Interviewer: The target is a copper-binding protein from Pseudomonadota: MRLCHIAHAGLLTLMLPLSSLAAAHHGWSSYDARKTIEIEGSLKTLRWANPHGAATVRHDGRDWDVVLAPVARMEARGLTEAMMKPGGTVTLIGYPRTDGTAEMRIERVIVKGKAYELR

The starting nanobody, numbered sequentially rather than by an antibody scheme, is: QVQLVESGGGSVQAGGSLRLSCVASGDTLNIKRWGWFRQAPGKEREGVAALNLKYDKTYYADSVKGRFTVSLDNAKNTVYLQMNSLKPEDTALYYCAADDFAFMDDGDPDLWQYWGQGTQVTVSA

Folding the sequences together gives this model.
């Protein structure tokens, strides 16, 4: 008789904090993810602070309010405040609000040809 | 930098009224929106009311519409929350908030820059 009892595989399910996931979903629900806006230029203002970075940028005759990521995420991915400061050229790629206001949330930034994912 | 100080909290019976005040000091010239948030024990902080000065927009949470009124005295850098017909469910720590950006999602605390320390409102049955 061969022993064929496989010991129970201990499936360790890592439960992500639901509150963190819910916060991420709430932050994007007011933006139209089917419409991508690309803005190339220099930021007018920059807030490099938690809970989210923020900026303003001139685009198509309007001043846009821009939502960035938490500072820790941006820095962990190699994007720094110095790269984003007014005076340098950046490309912002993200989604506009569904209500037509000049506000967008940024998924990706390109600086000197390198892409940094913020999502 | 902006400092926010709330006052006017306290205890009332259900059906009563309170008026909260929040005075801003510091670099107040660039404030684009003012807001009130609340947090009950064991719950997340939620938006209650807000003024967006760029778009001339007022926000209220559904749970407070018709009972609460937000207003601004720009000369005093003071935002108010008039709270009428108070319910036990309104019991919370109430926070004043302000922001130099005019983001339209007024109910989400994650986009607000300046915060007060909070004032307690307790509504007994």
């Amino acid at each position: 008789m061969r022993l064929c009892h496989i010991a129970h595989a201990g499936l360790l399910t890592l439960m992500l904090p639901l509150s963190s996931l819910a916060a991420a979903h709430h932050g994007w629900s007011s933006y139209d993810a089917r419409k991508t806006i690309e803005i190339e230029g220099s930021l007018k203002t920059l807030r490099w602070a938690n809970p989210h970075g923020a900026a303003t940028v001139r685009h198509d005759g309007r001043d846009w309010d821009v939502v960035l990521a938490p500072v820790a995420r941006m820095e962990a991915r190699g994007l720094t405040e110095a790269m984003m400061k007014p005076g340098g050229t950046v490309t912002l790629i993200g989604y506009p609000r569904t209500d037509g206001t000049a506000e967008m949330r940024i998924e990706r930034v390109i600086v000197k040809g390198k892409a940094y994912e913020l999502r | 930098q902006v400092q926010l100080v709330e006052s006017g909290g306290g205890s009332v019976q259900a059906g009563g009224s309170l008026r909260l005040s929040c005075v801003a000091s510091g670099d107040t010239l660039n404030i684009k929106r003012w807001g009130w948030f609340r947090q009950a024990p064991g719950k997340e902080r939620e938006g209650v009311a807000a003024l967006n000065l760029k778009y001339d927009k007022t926000y209220y949470a559904d749970s407070v519409k018709g009972r609460f009124t937000v207003s601004l005295d720009n000369a005093k850098n003071t935002v108010y929350l008039q709270m009428n017909s108070l319910k036990p469910e309104d019991t919370a720590l109430y926070y004043c908030a302000a922001d130099d950006f005019a983001f339209m999602d007024d109910g989400d605390p994650d986009l607000w820059q300046y915060w007060g320390q909070g004032t307690q409102v307790t509504v007994s049955a």

Where does it sit?

Designer: Across several target strands and loops, mostly through CDR3. Binder F101 and F103 lie on the strands, M104 and L111 meet the loops, and D99 and Q113 engage target R47. From CDR2, K54 pairs with target D65 and Y55 touches target T101. All structures and effects here come from computed comparisons, not measurements.

Interviewer: True or false: D99Y with D108N would cost the binder some binding.

Designer: True, a large predicted loss. Binder D99 gives up its salt bridge to target R47, the tyrosine meets target P51 and H52, and the pose shifts. Binder 108 only grazes the target either way. Bulk at 99 may be responsible, but neither substitution is isolated.

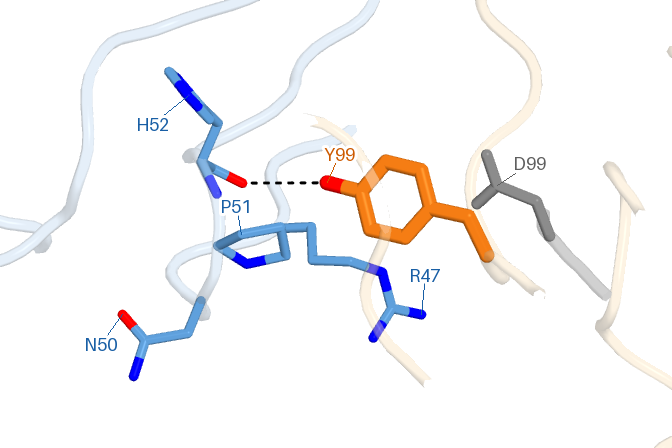
D99Y near target R47, P51 and H52, with the old side chain gray, the new orange and target residues blue. The close-ups each come from a single predicted structure, whose polar contacts are dashed; some don't hold up in repeat predictions, and the text doesn't count them.

Interviewer: Does F101Y cost us anything?

Designer: No, it gains predicted binding and becomes the incumbent. The ring still covers target R47 and A54 through T56, while the added hydroxyl hydrogen-bonds to target T45, plausibly explaining the gain. Binder Y55 also picks up a hydrogen bond to the target A102 backbone.

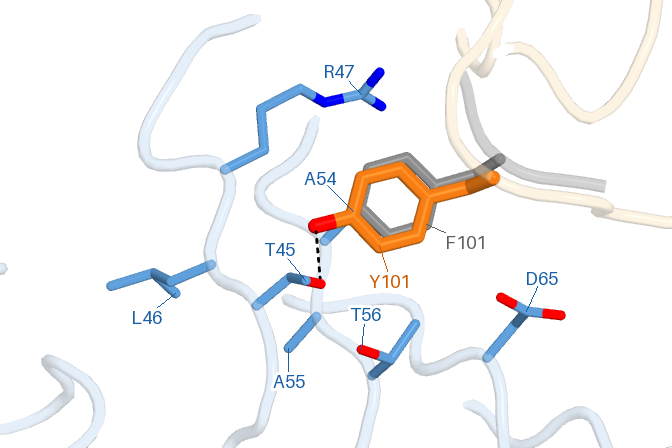
F101Y with target T45, R47 and A54 through T56.

Interviewer: Is binding enhanced by D108Y?

Designer: No, the prediction is essentially unaltered, so the incumbent stays. The aspartate has no consistent partner, and the tyrosine's contact with target H25 seems too peripheral to matter.

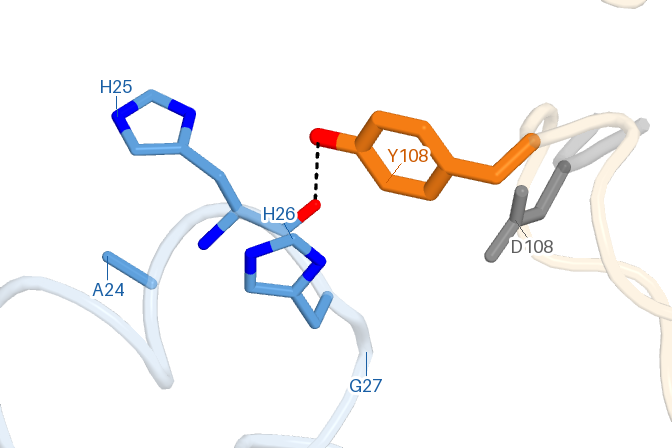
D108Y beside target A24 through G27.

Interviewer: What's the likely effect of D99P?

Designer: A large predicted loss, with no reliable placement of the binder. Proline cannot keep the salt bridge to target R47, but it also restricts the backbone and may distort CDR3.

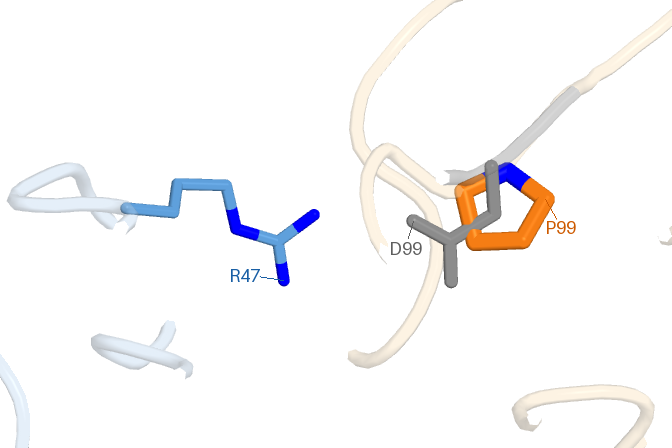
D99P near target R47, overlaid on the earlier pose.

Interviewer: True or false: Y101L with L111Y would cost binding.

Designer: True, predicted binding falls and the pose changes. Binder 101 leaves its strand patch and target T45 for target P51 and H52. Binder 111 spreads from target H52 onto V67 through P70 and R105. Those extra contacts apparently don't compensate, though the substitutions' effects can't be separated.

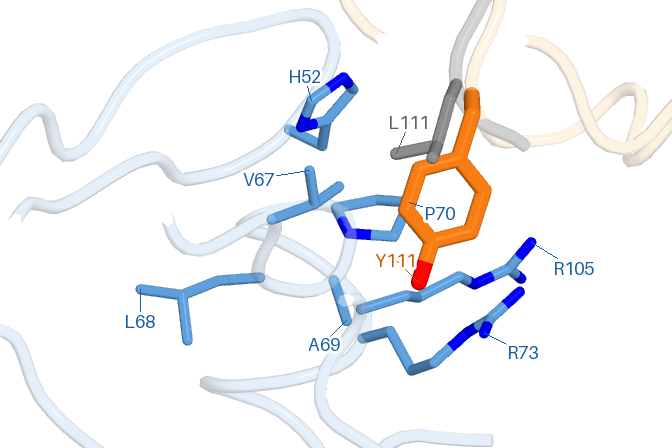
L111Y near target H52, V67 through P70 and R105, with the old binder overlaid on the new pose.

Interviewer: Does L111Q with Q113F cost us anything?

Designer: No, predicted binding improves, and both enter the incumbent. Binder Q111 keeps leucine's contact with target H52 and adds a hydrogen bond. F113 trades glutamine's hydrogen bond to target R47 for ring packing against R47 and A49. Binder D110 also gains a backbone hydrogen bond to target H52. The credit belongs to the pair.

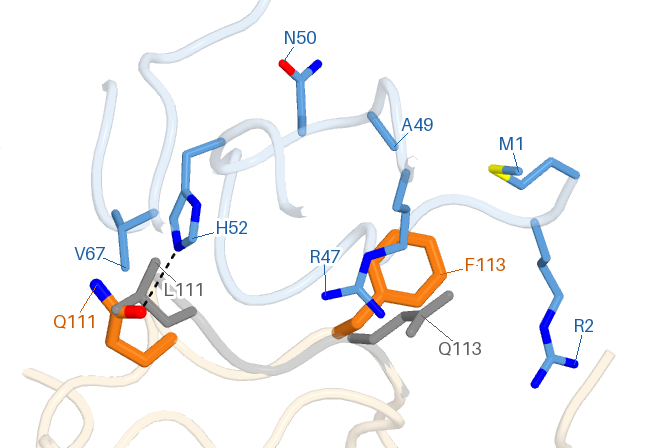
Q113F and L111Q near target R47, A49 and H52, with the old binder overlaid on the new pose.

Interviewer: Is binding enhanced by Y55F with F113L?

Designer: No, it is sharply diminished in the prediction, and no pose is trustworthy. Phenylalanine lacks the hydroxyl for binder Y55's bond to the target A102 backbone, and leucine removes the ring against target R47 and A49. Either could matter.

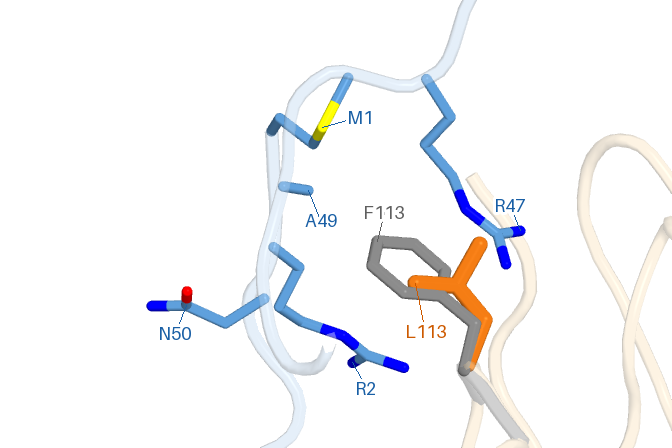
F113L near target R47 and A49, overlaid on the earlier pose.

Interviewer: What's the likely effect of M104A with F113Q?

Designer: A predicted loss. Alanine keeps methionine's contact with target R97 and its backbone bond to target E103, but no longer reaches target T101. Glutamine touches target R47 but not A49. Thinner packing at either position could explain it.

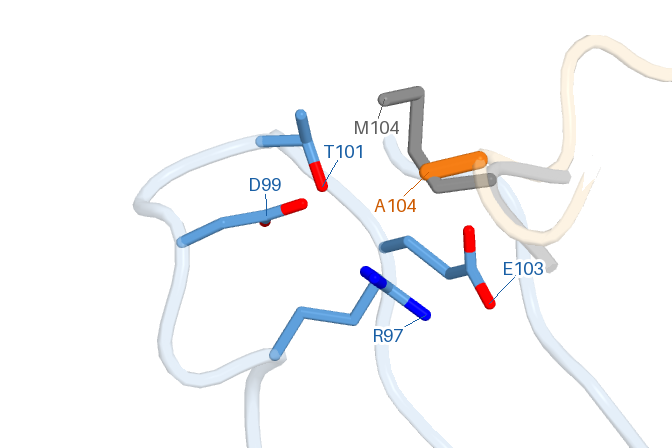
M104A with target R97, T101 and E103.

Interviewer: True or false: F113E would cost binding.

Designer: True, the predicted loss is large. Glutamate forms a salt bridge with target R47 and touches P51, but the pose shifts. Charge pairing seems a poor replacement for a ring lying against that arginine.

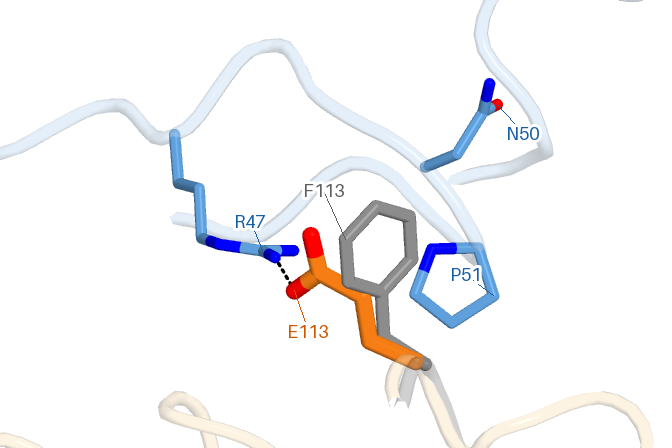
F113E near target R47 and P51, with the old binder overlaid on the new pose.

Interviewer: Does M104Y cost us anything?

Designer: Yes, a great deal of predicted binding. Tyrosine keeps methionine's contacts with target R97, T101 and E103, yet binder Y55 and D110 lose hydrogen bonds and Q111 stops packing against target H52. Perhaps the rigid ring displaces its neighbours.

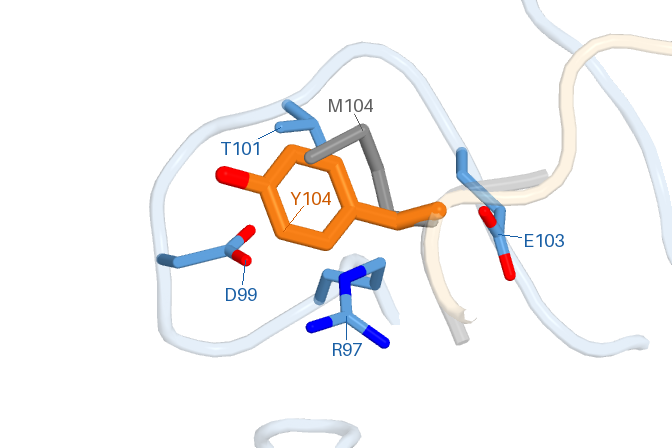
M104Y with target R97, T101 and E103.

Interviewer: Is binding enhanced by D105E?

Designer: No, it is essentially unaltered in the prediction, and the incumbent stands. Either acid hydrogen-bonds to target S30 and pairs with target R97. Binder D110's backbone bond and Q111's packing against target H52 disappear without evident cost.

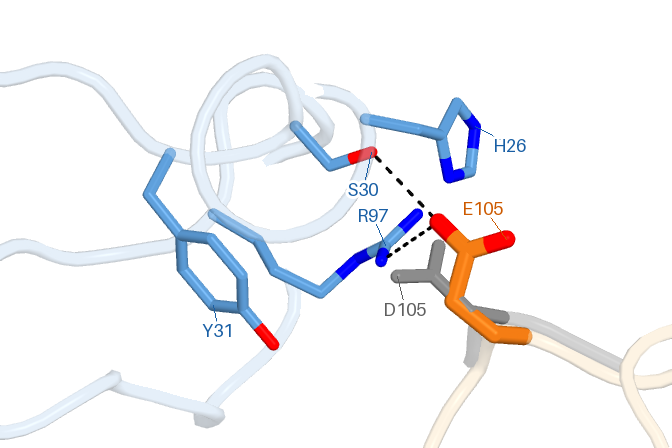
D105E with target S30 and R97.

Interviewer: What's the likely effect of Y101R?

Designer: A large predicted loss, with no dependable pose. The ring covering target A54 through T56 is gone, and a positive charge beside target R47 is probably unwelcome.

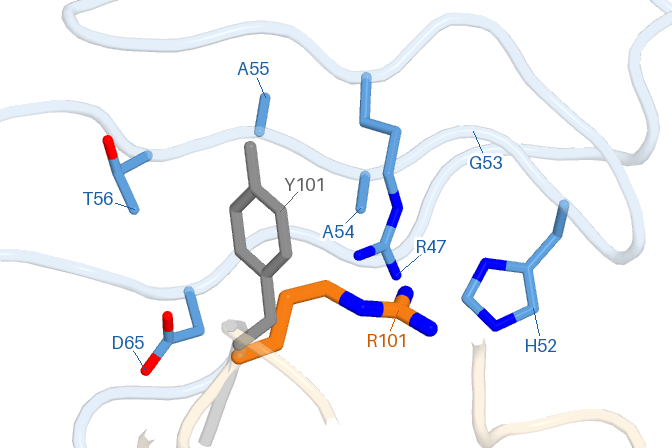
Y101R near target R47 and A54 through T56, overlaid on the earlier pose.

Interviewer: True or false: D110E would cost binding.

Designer: False; predicted binding is retained, and the incumbent stays. Both residues touch target P51 and bond to target H52 through the backbone, so side-chain length probably matters little.

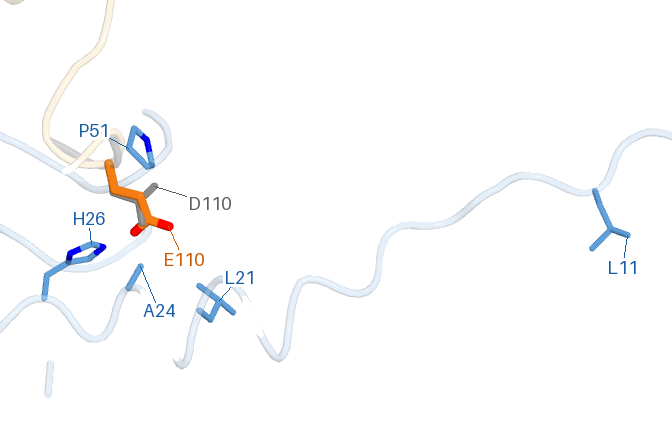
D110E near target H26 and P51.

Interviewer: Does F113L alone cost us anything?

Designer: Yes, predicted binding drops. Leucine still touches target R47 but misses A49, suggesting that a broad ring fits better. The earlier mutant combining this with Y55F does much worse, so the binder's Y55 hydroxyl probably contributes too.

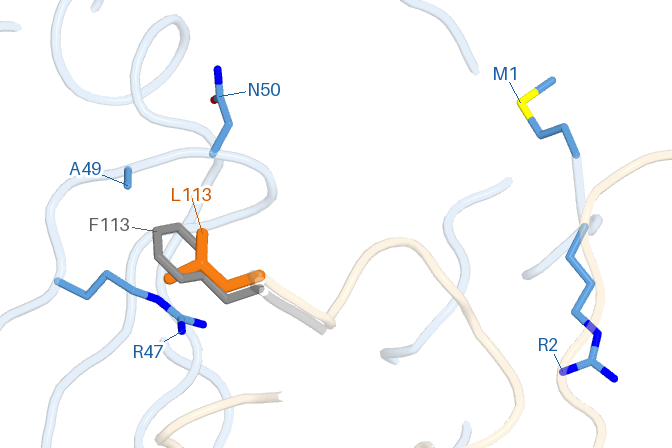
F113L with target R47 and A49.

Interviewer: Is binding enhanced by F103N?

Designer: No, it is greatly diminished in the prediction. Phenylalanine spans target H52, A54, D65 through V67 and E103; asparagine keeps only V67. A small polar side chain apparently leaves this central patch uncovered.

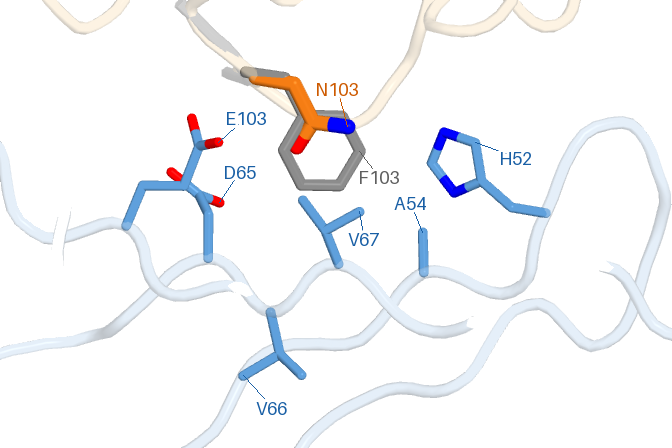
F103N with target H52, A54, D65 through V67 and E103.

Interviewer: What's the likely effect of D99S?

Designer: A predicted gain, making this the incumbent. Serine gives up the salt bridge to target R47 and finds no regular partner. However, binder A102 gains a backbone bond to target D65, and F113 moves from target A49 onto P51 and H52, while binder F103 and Q111 stop packing on H52. A small residue may let CDR3 settle. The tyrosine and proline mutants therefore probably suffer from something other than the missing bridge.

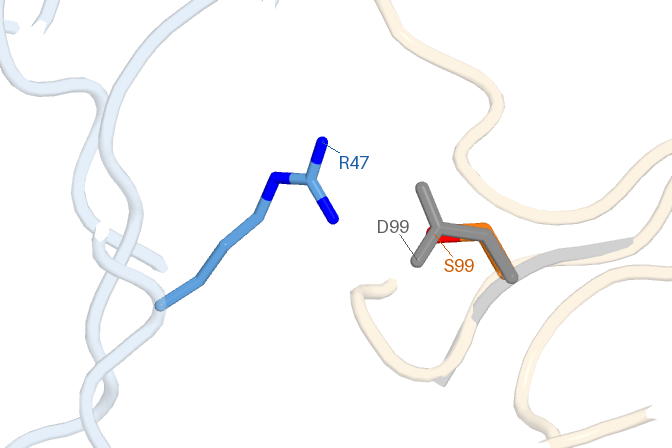
D99S near target R47.

Interviewer: True or false: M104E would cost binding.

Designer: True, a large predicted loss, leaving no credible pose. Glutamate might seem suited to target R97, but it replaces methionine's nonpolar packing with a charge near target D99 and E103, which may repel it.

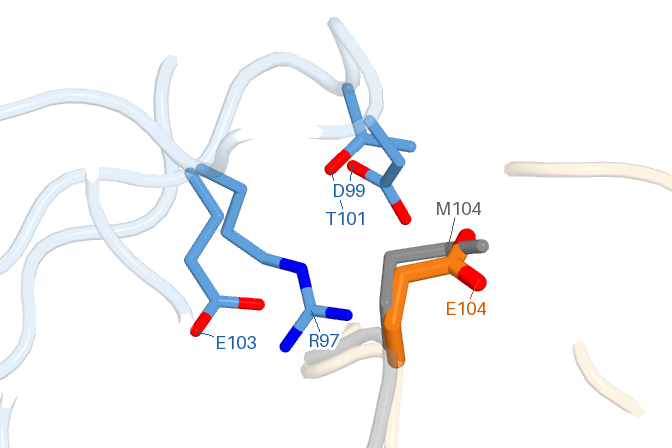
M104E near target R97, D99, T101 and E103, overlaid on the earlier pose.

Interviewer: Which design is best overall?

Designer: The one carrying D99S, F101Y, L111Q and Q113F, with a confidently modelled interface and far better predicted binding than the start: QVQLVESGGGSVQAGGSLRLSCVASGDTLNIKRWGWFRQAPGKEREGVAALNLKYDKTYYADSVKGRFTVSLDNAKNTVYLQMNSLKPEDTALYYCAASDYAFMDDGDPDQWFYWGQGTQVTVSA

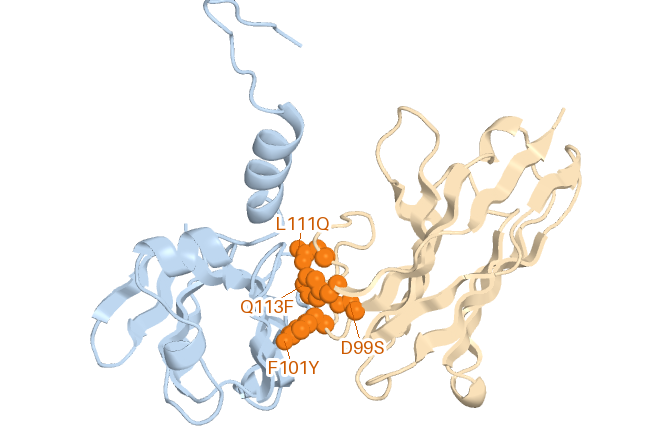
The final complex, with the target pale blue, the binder pale orange and side chains that differ from the start as orange spheres.

Interviewer: What does this target want from a binder?

Designer: The predictions favor aromatic CDR3 residues: tyrosine at 101 reaching target T45, phenylalanine at 103 over the strands around target V67, and phenylalanine at 113 against target R47. They favor flexible, nonpolar methionine at binder 104 and small serine at 99. Binder Q111 bonds to target H52 and Y55 to the target A102 backbone, though neither is tested alone; K54's pairing with target D65 is untested.

Binder 105 and 110 tolerate either acid, and 108 tolerates tyrosine. The predictions disfavor proline and perhaps bulk at binder 99, arginine at 101, asparagine at 103, tyrosine or glutamate at 104, and leucine or glutamate at 113. Around target R47, they reward ring packing over salt bridges.